# Mutations in a nanobody designed against toxin HicA

The target, bacterial toxin HicA: MTRDKKSLEAIRRNPKNVALRDFEALIERYGCIEEGAKHPKAIVGTHTMPYKRENPVKSCYVRELLEIIEEEGA

The starting nanobody, numbered sequentially along its chain: ELQLVESGGGLVQAGGSLTVSCAASGSISTINLMGWSRQAPGKERELVAEIASRGATDYADTVKGRFTISRDNAKNTLYLQMNSLKPEDTAMYYCAADVWDDRLENLVDYWGQGTQVTVSG

All structures and binding effects described here were predicted by computation, and none was measured.

## Design 1: E to Y at position 50, T to E at 57, D to L at 58, N to W at 106

Carrying these mutations, the binder formed a far weaker predicted interaction than the starting design, which remained the running best. No reliable bound structure emerged. Binder E50 and D58 had formed salt bridges with target K58 and R63, respectively, so removing their charges may have contributed.

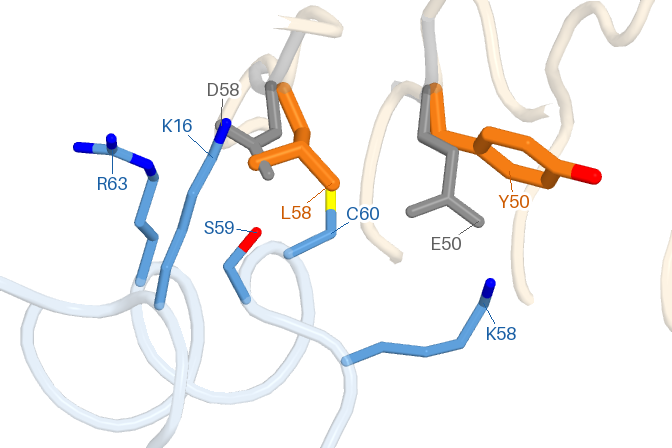
D to L at position 58 and E to Y at 50, overlaid on the earlier pose near target K58, S59 and R63, with old side chains gray, new ones orange and target residues blue. Throughout, dashed lines are the polar contacts of just the one model drawn; the discussion ignores those that don't recur across predictions.

## Design 2: L to N at position 33, E to Q at 105, N to P at 106, D to K at 109

With these mutations, the modelled binder appeared to bind far less tightly, and its placement was uncertain. Binder D109 had paired with target K52, which lysine could repel, and binder L33 had rested against target K58, C60 and Y61. No single cause could be isolated.

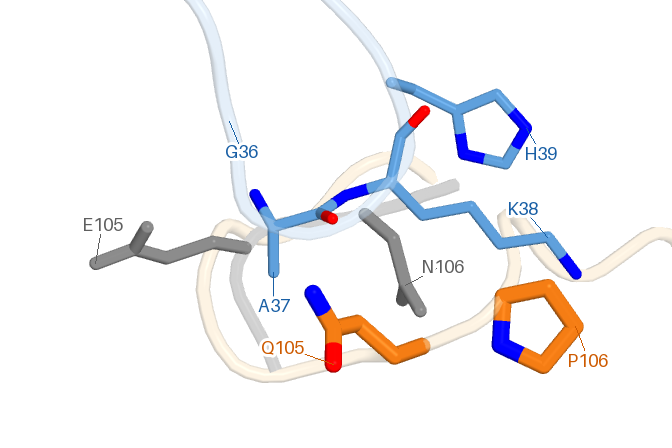
E to Q at position 105 and N to P at 106, overlaid on the earlier pose near target G36 to H39.

## Design 3: R to S at position 54, D to N at 58, E to F at 105, N to L at 106

Our model estimated that these mutations greatly diminished binding, and it found no dependable pose. The binder lost the charges at positions 54 and 58 that had paired with target E71 and R63, although the hydrophobic additions in CDR3 may also have mattered.

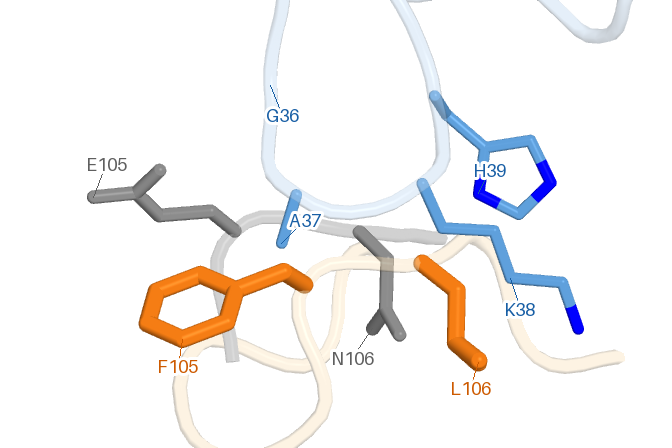
E to F at position 105 and N to L at 106, overlaid on the earlier pose near target G36 to H39.

## Design 4: S to G at position 53

With S to G at position 53, the binder was predicted to bind much as before. This CDR2 residue lost its hydrogen bond to target E64, suggesting that the hydroxyl was dispensable. The mutation was not kept.

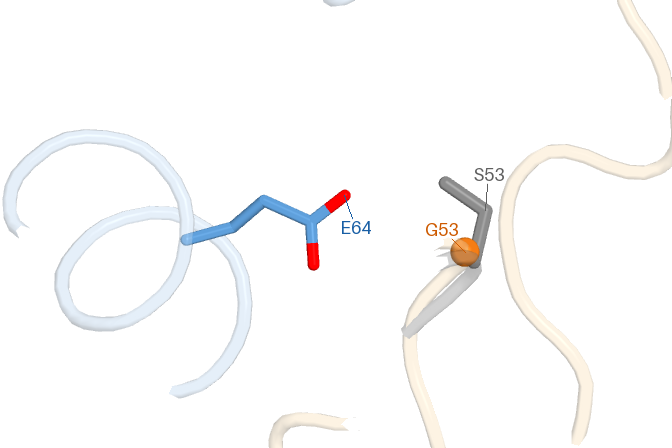
S to G at position 53, beside target E64.

## Design 5: Y to P at position 59

The model suggested that Y to P at position 59 left affinity about where it was. A CDR2 backbone hydrogen bond to target K16 disappeared. Possibly in compensation, binder K64 no longer lay near that like charge, and binder E105 gained a hydrogen bond to target A37. Tyrosine was retained.

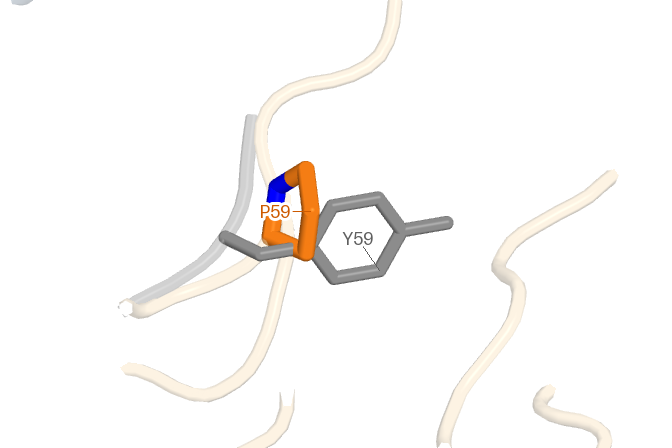
Y to P at position 59, with no target residue close enough to draw.

## Design 6: A to L at position 52, W to N at 100, E to Q at 105, N to R at 106

Carrying these mutations, the binder formed a far weaker computed interaction than the running best and could not be placed reliably. Binder W100 had lain against target H39, K41 and P50, a surface asparagine would struggle to cover, but its contribution was not separable from the other changes.

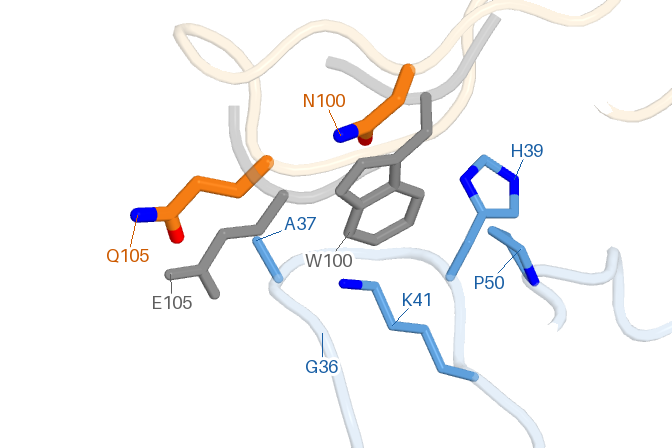
E to Q at position 105 and W to N at 100, overlaid on the earlier pose near target A37, H39, K41 and P50.

## Design 7: T to Q at position 57

With T to Q at position 57, the modelled binder appeared to bind about as tightly. Both residues hydrogen-bonded to target R63 through the CDR2 backbone, which probably explained the tolerance. The starting design remained the running best.

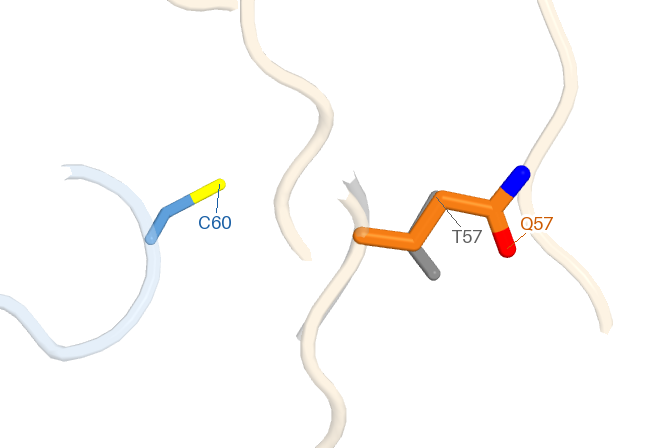
T to Q at position 57, near target C60.

## Design 8: Y to I at position 59

Our model estimated that Y to I at position 59 did not appreciably change binding. As with proline, target K16 lost both a hydrogen bond and its unfavorable proximity to binder K64, effects that may have cancelled. The mutation was set aside.

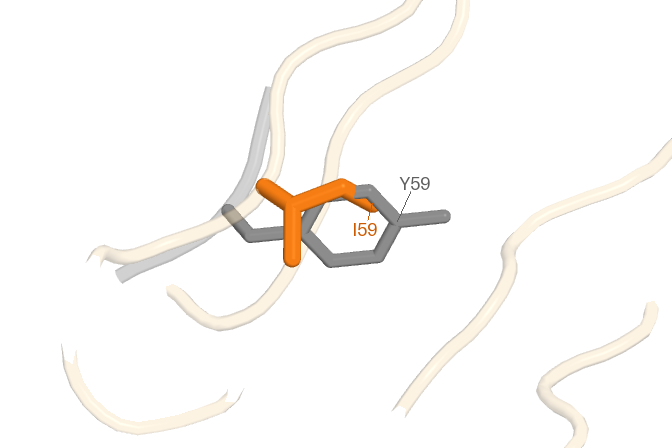
Y to I at position 59, with no target residue in drawing range.

## Design 9: N to G at position 106

With N to G at position 106, the binder was expected to bind more avidly and became the running best. Glycine gave up asparagine's packing against target K38, but the backbone of neighboring binder E105 switched its hydrogen bonding from target A37 to the backbone of K38 and H39. Glycine's flexibility plausibly let CDR3 align better with this target loop, outweighing a lost bond between binder Y59 and target K16.

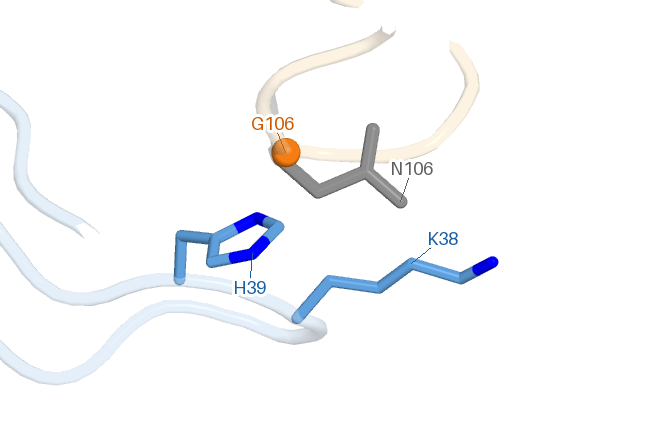
N to G at position 106, beside target K38 and H39.

## Design 10: E to G at position 105

The model suggested that E to G at position 105 left affinity essentially unchanged. Glycine preserved the backbone bonds to target K38 and H39 and also bonded to A37, implying that this CDR3 position worked mainly through its main chain. Glutamate was retained.

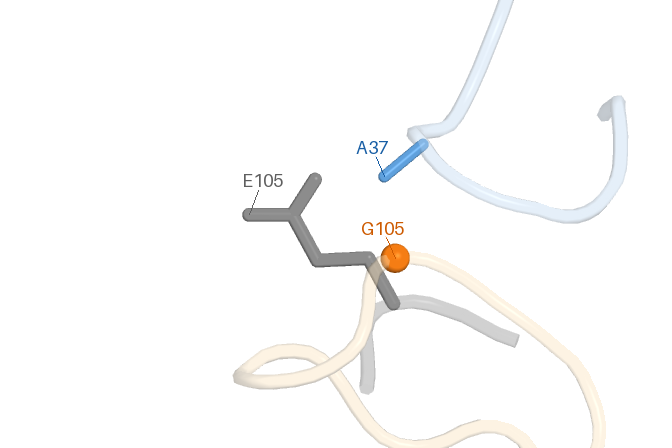
E to G at position 105, beside target A37.

## Design 11: R to I at position 54

Carrying R to I at position 54, the binder formed a stronger predicted interaction than the running best and replaced it. Arginine's hydrogen bond to target H47 and salt bridge with E71 were lost. Isoleucine instead nestled against E64, E67 and I68 on the target helix, while the backbones of binder I54 and A56 gained hydrogen bonds to target E64. A compact hydrophobic residue may have seated CDR2 better.

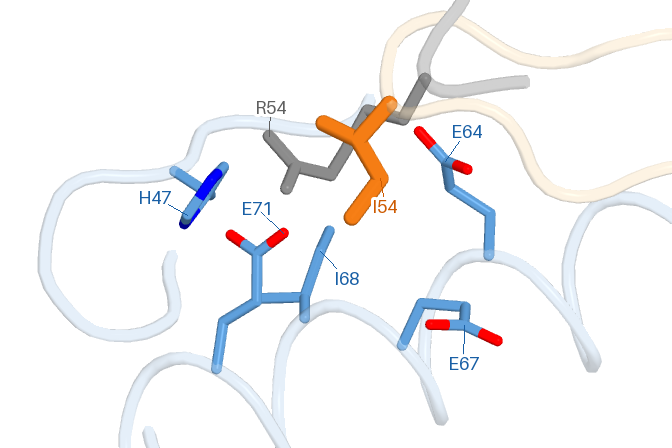
R to I at position 54, among target H47, E64, E67, I68 and E71.

## Design 12: G to Y at position 55

With G to Y at position 55, the modelled binder appeared to bind less tightly. Like glycine, tyrosine only grazed target E64, and binder A56 lost its backbone bond to that residue. Target K16 also switched its salt bridge from binder D58 to D61. This part of CDR2 may have depended on glycine's conformational freedom.

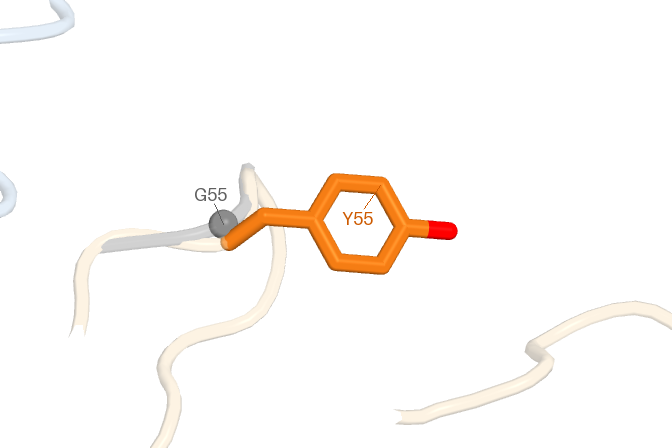
G to Y at position 55, with no target residue near enough to show.

## Design 13: L to V at position 107

Our model estimated that L to V at position 107 sharply diminished binding, leaving no trustworthy pose. This CDR3 leucine had fitted against target P50, Y51 and K52 while its backbone bonded to target H39. The shorter, beta-branched valine probably could not reproduce that fit.

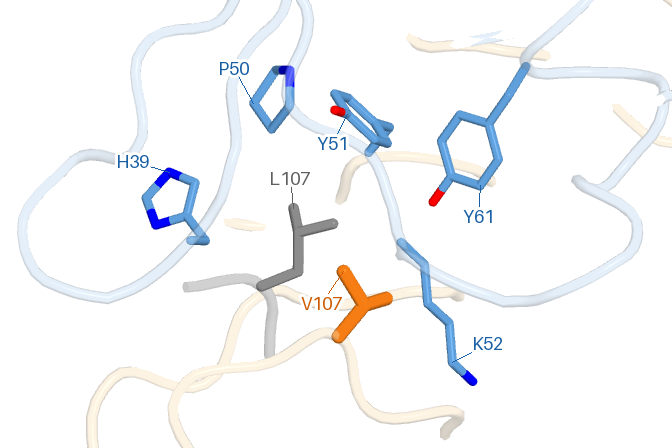
L to V at position 107, with target H39, P50, Y51 and K52.

## Design 14: S to L at position 53

With S to L at position 53, the binder was predicted to bind about as before. The side-chain hydrogen bond to target E64 vanished while the backbone bond persisted, again suggesting little need for the hydroxyl. The running best was unchanged.

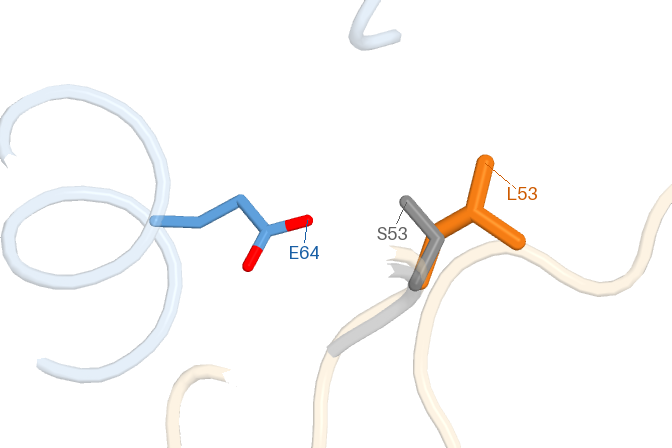
S to L at position 53, beside target E64.

## Design 15: L to H at position 107

The model suggested that L to H at position 107 left affinity far lower, with no convincing bound arrangement. A flat, polar ring presumably suited the surface at target P50, Y51 and K52 poorly. Together with the valine result, this pointed to a preference for both leucine's shape and its hydrophobicity.

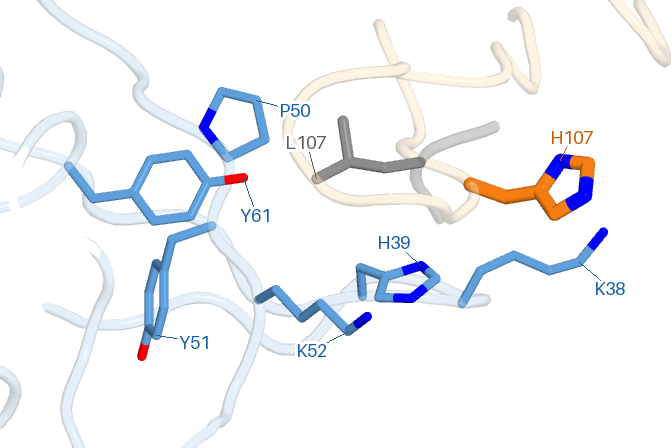
L to H at position 107, with target H39, P50, Y51 and K52.

## Design 16: G to Y at position 106

Carrying G to Y at position 106, the binder formed a weaker predicted interaction than the running best. Tyrosine added packing against target K38 and H39, but binder E105 traded its backbone bond with target H39 for one with A37. Backbone alignment apparently mattered more here than side-chain contact.

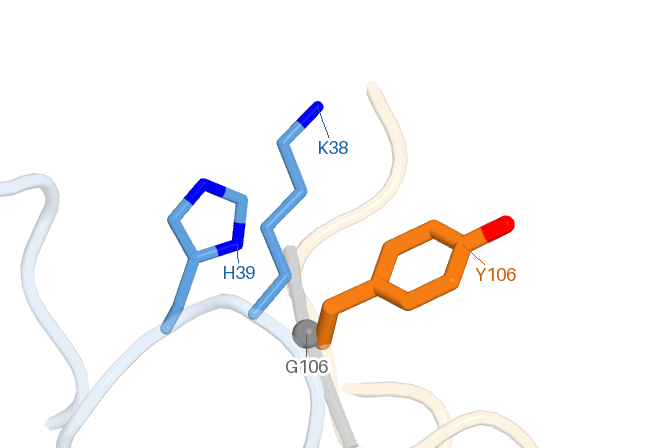
G to Y at position 106, beside target K38 and H39.

## Design 17: W to Y at position 100

With W to Y at position 100, the modelled binder appeared to bind less tightly. The smaller CDR3 ring still met target K41 and P50 but no longer covered H39. Binder L107 picked up contact with that histidine, seemingly without making up for the broad indole.

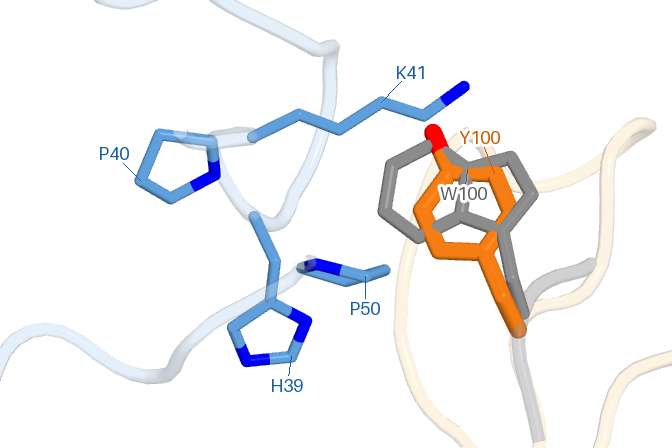
W to Y at position 100, near target H39, P40, K41 and P50.

## Design 18: A to M at position 52, S to L at 53, I to L at 54, D to S at 98

Our model estimated that these mutations boosted binding, and all were kept. Whereas alanine had packed only against target E64, binder M52 also reached target M49, C60 and Y61. Binder L54 contacted target H47 in place of E67, and binder L53 kept the backbone bond to target E64. Position 98 lost its hydrogen bond to target Y61, and binder L33 lost contact with target C60 and Y61. Broader hydrophobic packing by CDR2 may have outweighed the losses, although no mutation could be credited individually.

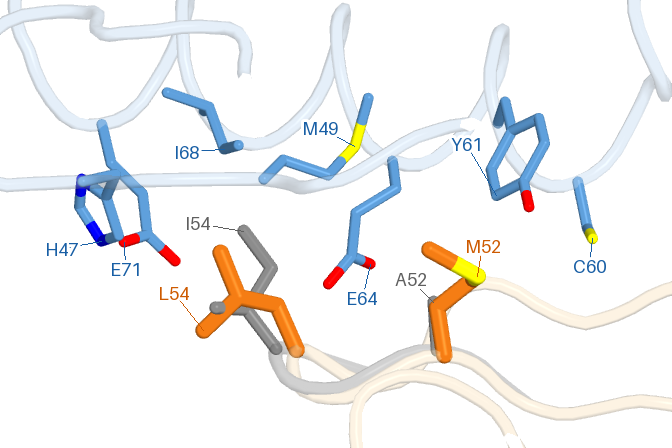
I to L at position 54 and A to M at 52, among target H47, M49, C60, Y61, E64 and I68.

## Final sequence and interface preferences

Design 18 was the best overall, with far stronger predicted binding than the start and a moderately confident interface. It carried M52, L53, L54, S98 and G106.

Its sequence: ELQLVESGGGLVQAGGSLTVSCAASGSISTINLMGWSRQAPGKERELVAEIMLLGATDYADTVKGRFTISRDNAKNTLYLQMNSLKPEDTAMYYCAASVWDDRLEGLVDYWGQGTQVTVSG

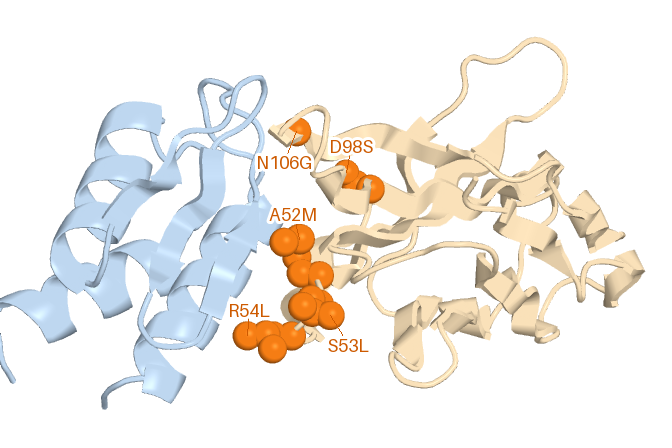
The final complex, with the target pale blue, the binder pale orange and side chains differing from the start as orange spheres.

In CDR2, the predictions favored a hydrophobic residue at position 54 against the target helix, backbone hydrogen bonds to target E64 and, as part of a combination, methionine at 52. Binder positions 53, 57 and 59 tolerated the substitutions tried. Binder E50 and D109 retained salt bridges to target K58 and K52, although neither was tested alone.

In CDR3, the predictions favored tryptophan at 100 and leucine at 107 around target P50, with glycine at 106 apparently helping the backbone at 105 pair with target K38 and H39. They disfavored tyrosine in place of glycine at binder position 55 or 106, a smaller ring at 100 and, especially, a shorter or polar side chain at 107.